Designing a minibinder against an archaeal PadR family transcriptional regulator

Target sequence: MLEKGSSPHPPRQMRFKLLILWILHQQPLHGYGILKKLEALSPASRKPTSGVIYTTLRRMEEHSVLTSEWEEKKGKKDRRIYHVTDKGEKLLKRGLLWLKKRIHVVQEMIKYYDRVFGEDANAESLSWED

Starting binder: GPLTLAELLEANPDEDIDVLFERGYELFLSAARNGTGEAVIRDFVRYAPEKEFLLVWFDATPEEVEIWEREAERVRAQ

Computed backbone of the complex, before any changes:
């Protein structure tokens, strides 16, 4: 659980690594494109900074999870384009399966709530005196 | 088929992915250190079958990698 004052760093944390793999598995992108997609997927209180994302990309490349190459424009290097490697794809699959198992119980309990209590919960705003 | 990340995020919009990953990892380490929770250990090793999983996802220390290597070897010998 995250606590004020004891927070490590973000995000050497798994969220950005998993999201980066998932985003790049769909299409290779440069770092700014990755940042924009991460911002769109993040709640406002948890938006990534560019420094964190570029550090994360470097680390992932060091572990051979990603590779990158320069995209050139007018004969000069413009931006690096990142690709997921075969190792990265394996890690993405396993990370997603692990999350699926952990979340499944919660999803079943939410379905149970909706089936059993959903009508009553929806009605609470109608007659509750505050 | 297996759930995509998008499906997981939609089902748990307020759940922090870091919390899910980190809790699973910390449960594994605690179980391994205490010698209890065999199901927790086996579950983690099943989904994290290579030390690179620990290094990439959890920035694992050498000690933590040694714990995982010991448990993975033990689980697989059975």
């Amino acid at each position: 659980m995250l606590e004020k004052g004891s927070s490590p760093h973000p995000p050497r944390q798994m969220r950005f690594k998993l999201l980066i793999l998932w985003i790049l598995h769909q299409q290779p992108l440069h770092g700014y494109g990755i940042l924009k997609k991460l911002e769109a997927l993040s709640p406002a209180s948890r938006k990534p900074t560019s420094g964190v994302i570029y550090t994360t990309l470097r680390r992932m490349e060091e572990h051979s999870v990603l590779t990158s190459e320069w995209e050139e424009k007018k004969g000069k290097k413009d931006r690096r384009i990142y690709h997921v490697t075969d190792k990265g794809e394996k890690l993405l699959k396993r990370g997603l399966l692990w999350l699926k198992k952990r979340i499944h119980v919660v999803q079943e309990m939410i379905k149970y709530y909706d089936r059993v209590f959903g009508e009553d919960a929806n009605a609470e705003s109608l007659s509750w005196e505050d | 088929g297996p759930l995509t990340l998008a499906e997981l995020l939609e089902a748990n919009p307020d759940e922090d992915i870091d919390v899910l990953f980190e809790r699973g990892y910390e449960l594994f380490l605690s179980a391994a250190r205490n010698g209890t929770g065999e199901a927790v250990i086996r579950d983690f090793v099943r989904y994290a079958p290579e030390k690179e999983f620990l290094l990439v996802w959890f920035d694992a220390t050498p000690e933590e990698v040694e714990i995982w290597e010991r448990e993975a070897e033990r689980v697989r010998a059975q």

All structures and effects on binding described here came from computation, not from experiment.

1. The first variant, E7L/I17V, changed the binder's Glu7, which had no steady contact with the target, and Ile17, which grazed target Arg15, Leu18 and Leu99. Predicted binding was essentially unchanged, so the starting design remained the current lead. Leu7 made no lasting contact, and Val17 still brushed Arg15 and Leu18. Trimming such a light contact apparently cost little.

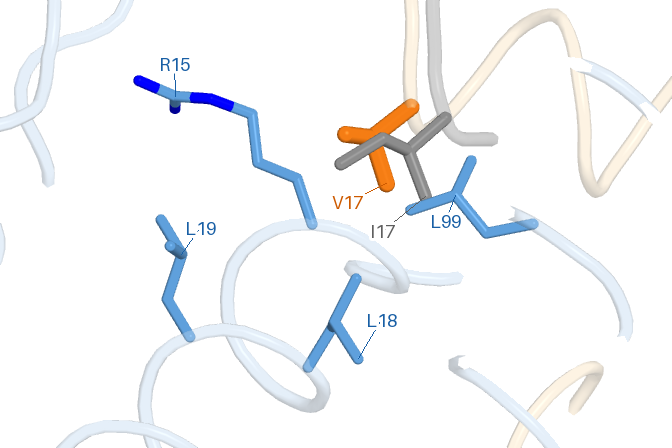
I17V beside target Arg15, Leu18, Leu19 and Leu99, with the old side chain gray, the new one orange and target residues blue. Dashes in these pictures mark polar contacts in a single prediction; some don't hold up in repeat predictions, and the text doesn't count them.

2. N12V/D59Y altered two binder loop residues: Asn12, with no steady target contact, and Asp59, which formed salt bridges with target Lys17 and Arg59. The pair was predicted to weaken binding and was dropped. No reliable bound arrangement emerged. Tyrosine cannot replace those charge pairs, a plausible cause, although the two changes were not separated.

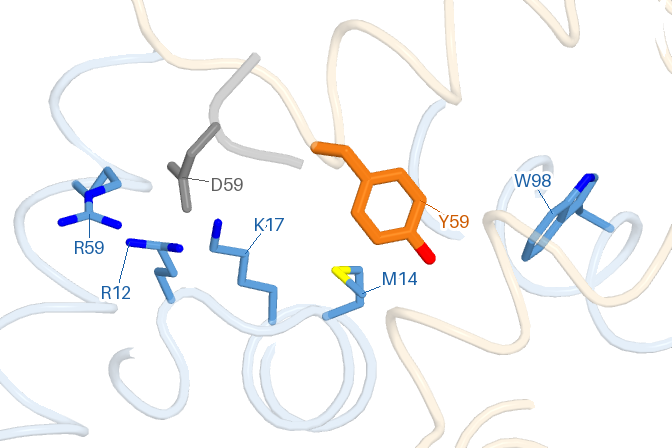
D59Y laid onto the earlier pose, with target Arg12, Met14, Lys17, Arg59 and Trp98.

3. A48F enlarged a binder loop alanine that had no consistent contact with the target. This change was predicted to strengthen binding, and the variant became the current lead. Phe48 made no steady contact either, but the binder shifted. Its Leu9 and Asn12 gained backbone hydrogen bonds to target Arg102, while its Asp18 and Trp57 lost packing against target Arg15 and Leu21, respectively. The benefit was probably indirect.

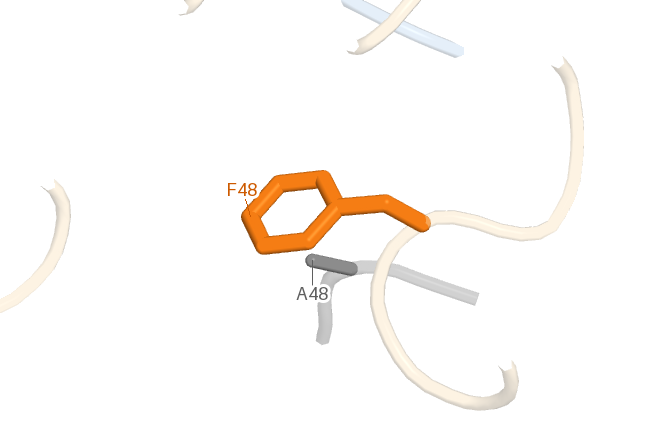
A48F, with no target residue close enough to be drawn.

4. V56W replaced a valine in the binder's fourth helix that packed against target Lys17, His63, Val65 and Leu91 and made a backbone hydrogen bond to Lys17. Tryptophan was predicted to impair binding severely and was not kept. The complex could not be modelled with confidence, perhaps because the double ring was too bulky for this largely hydrophobic site.

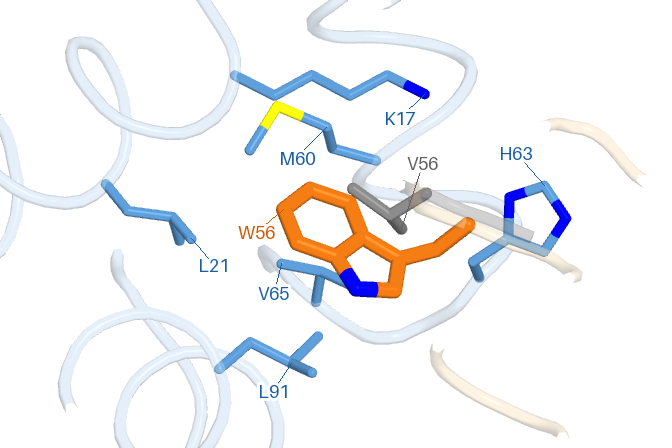
V56W among target Lys17, Leu21, Met60, His63, Val65 and Leu91.

5. E52K reversed the charge of the binder's Glu52, which lay against target Val65 and Lys87 and formed a salt bridge with the latter. The reversal was predicted to weaken binding greatly, so glutamate stayed. No dependable pose was found. A lysine facing Lys87 would likely turn attraction into repulsion.

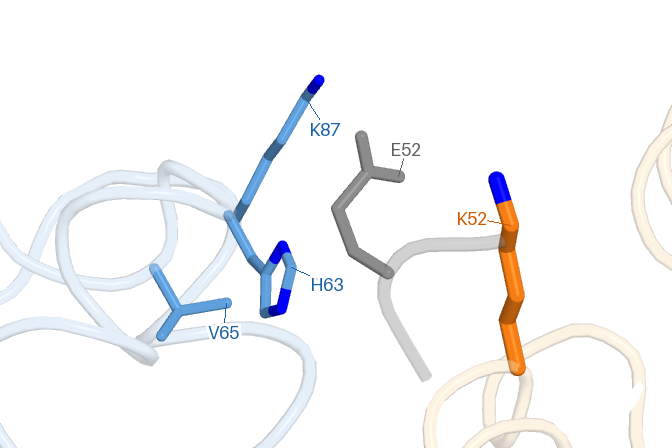
E52K laid onto the earlier pose, with target His63, Val65 and Lys87.

6. In the current lead, the binder's Asn12 and Glu15 each made a backbone hydrogen bond to target Arg102, and N12Q/E15K changed both. The variant was predicted to bind about as well and was not adopted. Neither new residue held a contact. As the binder moved, it lost bonds to Arg102, but its Ile17 settled against target Arg15 and Leu99, and its Phe21 against Gly95. The gains and losses may have cancelled.

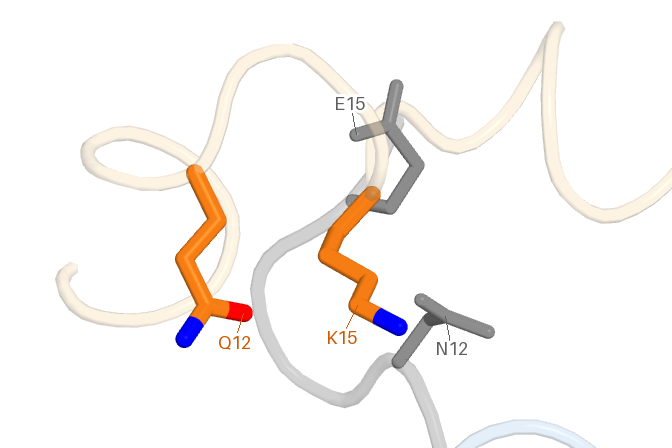
N12Q/E15K, with the old binder laid onto the new pose and no target residue near enough to be drawn.

7. V56F returned to the binder valine lying against target Lys17, His63, Val65 and Leu91. Phenylalanine was predicted to improve binding, making this variant the current lead. Phe56 kept the backbone hydrogen bond to Lys17 and the packing on Lys17, Val65 and Leu91, and traded His63 for target Leu21 and Met60. The binder also shifted, giving up hydrogen bonds to Arg102 while its Ile17 packed against target Arg15 and Leu18. A single ring seemed to fill a hydrophobic pocket that valine underfilled and tryptophan overfilled.

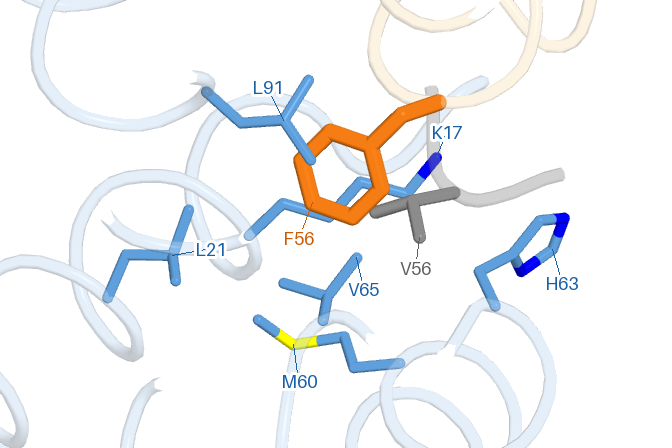
V56F among target Lys17, Leu21, Met60, His63, Val65 and Leu91.

8. E10H/E50D changed the binder's Glu10, which had no regular target partner, and shortened Glu50, which formed a salt bridge with target Lys90. Together they were predicted to impair binding, and the current lead stood. Neither new residue held a contact. The binder regained hydrogen bonds to Arg102 but lost the Ile17 packing. Aspartate may have been too short to reach Lys90, though an effect of His10 could not be excluded.

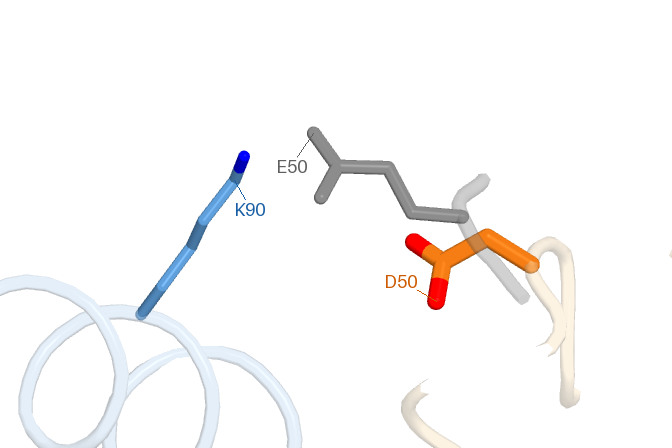
E50D beside target Lys90.

9. E10I/F56Y combined another change at the binder's noncontacting Glu10 with one at Phe56, which sat among target Lys17, Leu21, Met60, Val65 and Leu91. This variant was predicted to weaken binding sharply and was discarded. Its placement on the target was uncertain. Tyrosine's hydroxyl may have been costly to bury in a nonpolar pocket, but Ile10 could also have contributed.

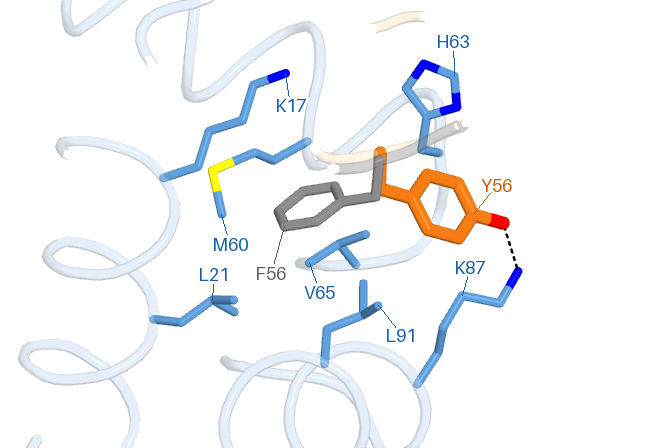
F56Y among target Lys17, Leu21, Met60, His63, Val65, Lys87 and Leu91.

10. D59K put a positive charge in place of the binder aspartate that paired with target Lys17 and Arg59. On its own, this change was predicted to impair binding greatly, and it was not retained. No convincing complex resulted. As with the earlier Tyr59 variant, the negative charge was gone, and lysine probably added repulsion from two basic neighbours.

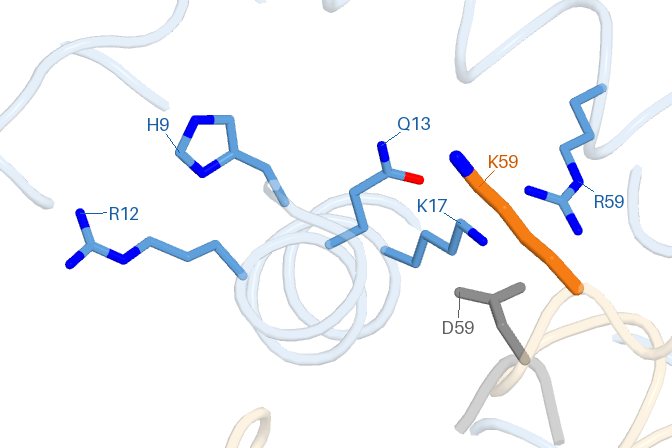
D59K near target His9, Arg12, Gln13, Lys17 and Arg59.

11. W57Y replaced the binder's Trp57, which packed against target Lys17, Leu18, Leu21, Leu91 and Gly95 and hydrogen-bonded to the Leu91 backbone. The smaller ring was predicted to weaken binding, so tryptophan remained. Tyr57 preserved the hydrogen bond but packed only against target Met14. Broad hydrophobic coverage therefore seemed to be tryptophan's main contribution.

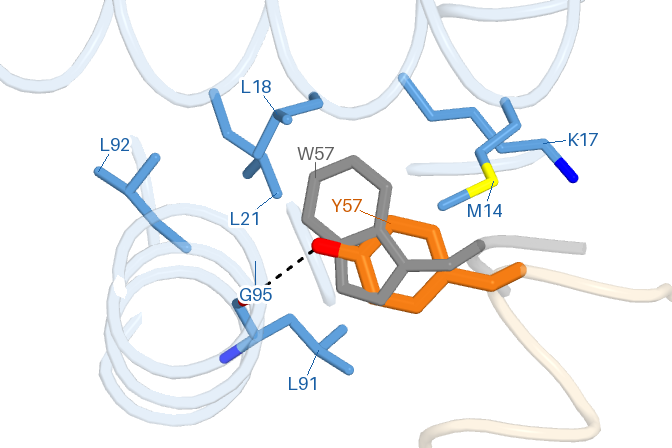
W57Y among target Met14, Lys17, Leu18, Leu21, Leu91, Leu92 and Gly95.

12. E22Y/F56W changed the binder's Glu22, which rested on target Arg12 and Met14 and formed a salt bridge with Arg12, along with Phe56 in the pocket around target Leu21 and Met60. The combination was predicted to impair binding severely and was set aside. It gave no trustworthy pose. Trp56 alone had fared similarly in variant 4, so crowding could explain the result, leaving the effect of Tyr22 unknown.

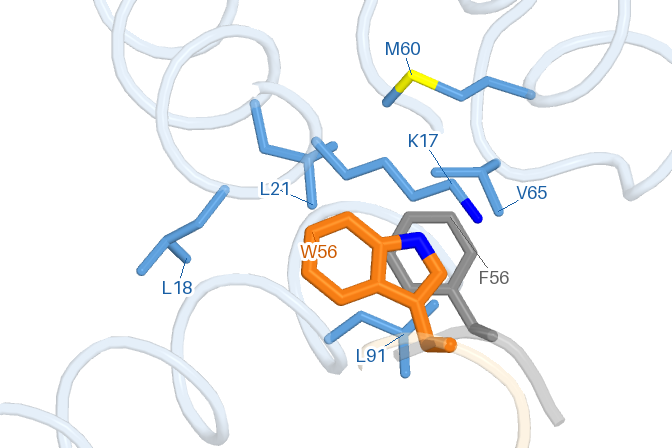
F56W among target Lys17, Leu18, Leu21, Met60, Val65 and Leu91.

13. E52I placed a hydrophobic side chain where the binder's Glu52 packed and formed a salt bridge with target Lys87. Isoleucine was predicted to weaken binding drastically, and the current lead was unchanged. The binder could not be placed reliably. Since a neutral residue fared badly here, as lysine had, the negative charge itself probably mattered.

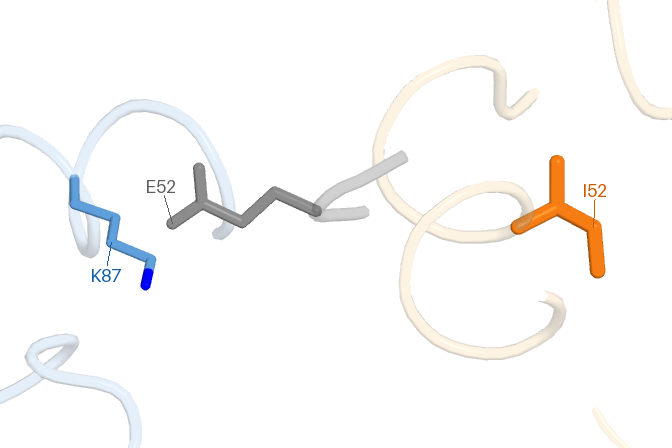
E52I laid onto the earlier pose, beside target Lys87.

14. E15D/F53D changed the binder's Glu15, by then without a steady contact, and Phe53, which packed against target Lys90, Leu91 and Arg94. The variant was predicted to strengthen binding greatly and became the current lead. Asp15 made no lasting contact, whereas Asp53 formed a salt bridge with Arg94, as did the binder's Glu50. Binder Leu20 gained a backbone hydrogen bond to target Trp98, while binder Arg46 and Trp57 lost hydrogen bonds to Arg94 and Leu91, respectively. This basic patch likely suited an acid better than an aromatic ring, although neither change was tested alone.

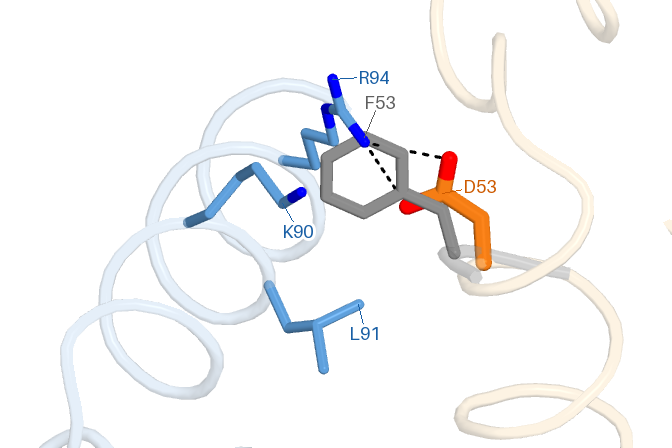
F53D beside target Lys90, Leu91 and Arg94.

15. E50R reversed the charge of the binder glutamate that now formed salt bridges with both target Lys90 and Arg94. Arginine was predicted to impair binding heavily and was not carried forward. Arg50 only skimmed target Lys90 and Leu91, and the binder shifted, losing the Asp53 salt bridge and the Leu20 hydrogen bond. Repulsion probably disturbed the surrounding network of charges.

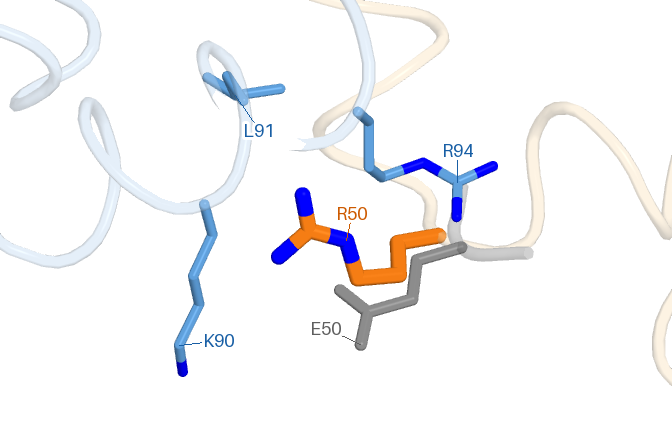
E50R beside target Lys90, Leu91 and Arg94.

16. L3Q/D18M changed the binder's Leu3, which had no steady target contact, and Asp18, which lay against target Arg15 and hydrogen-bonded to the backbone of Met14 and Arg15. These changes were predicted to weaken binding and were not kept. Gln3 held no contact, and Met18 packed on Met14 and Arg15 without the hydrogen bonds. The binder moved, regaining bonds to Arg102 but losing the Ile17 packing and the Leu20 hydrogen bond. Loss of the aspartate anchor was the likelier cause, though it was not isolated.

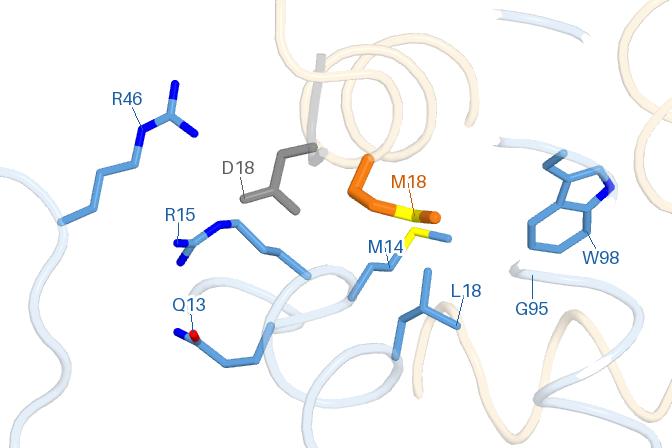
D18M near target Gln13, Met14, Arg15, Leu18, Arg46, Gly95 and Trp98.

The best design overall was variant 14, carrying E15D/A48F/F53D/V56F. It was predicted to bind far more strongly than the starting design, and its interface was modelled with confidence.

Final binder: GPLTLAELLEANPDDDIDVLFERGYELFLSAARNGTGEAVIRDFVRYFPEKEDLLFWFDATPEEVEIWEREAERVRAQ

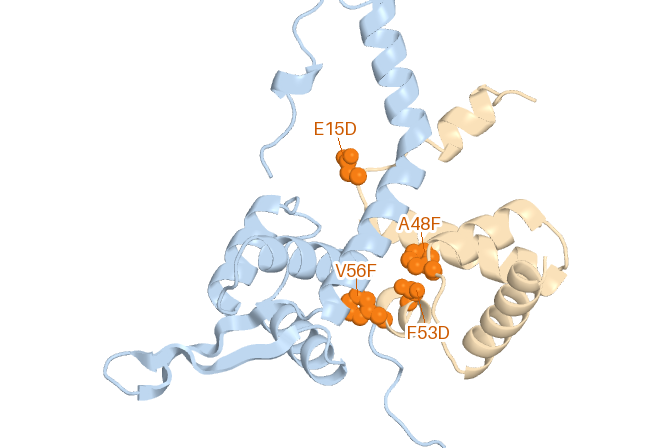
The whole final complex, with the target pale blue, the binder pale orange and side chains that differ from the start as orange spheres.

For this target, the predictions favored an aromatic core bordered by acids. Binder position 56 was best as phenylalanine, against target Leu21, Met60, Val65 and Leu91, and position 57 as tryptophan, reaching from target Leu18 to Gly95. The binder's Phe21, Phe44, Tyr47 and Phe48 packed around target Trp98 in the final model, though only position 48 was varied. At the border, the favored binder residues were Glu52 facing target Lys87, Glu50 and Asp53 facing the Lys90 and Arg94 patch, Asp59 facing Lys17, and Asp18 bonding to the backbone of Met14 and Arg15. The support for Asp18 and Asp53 came only from paired changes.

The predictions argued against positive charge at binder positions 50, 52 and 59, a hydrophobic residue at 52, tryptophan or probably tyrosine at 56, and a smaller ring at 57. Hydrogen bonds to target Arg102 appeared in both better and worse variants and were a poor guide to predicted binding.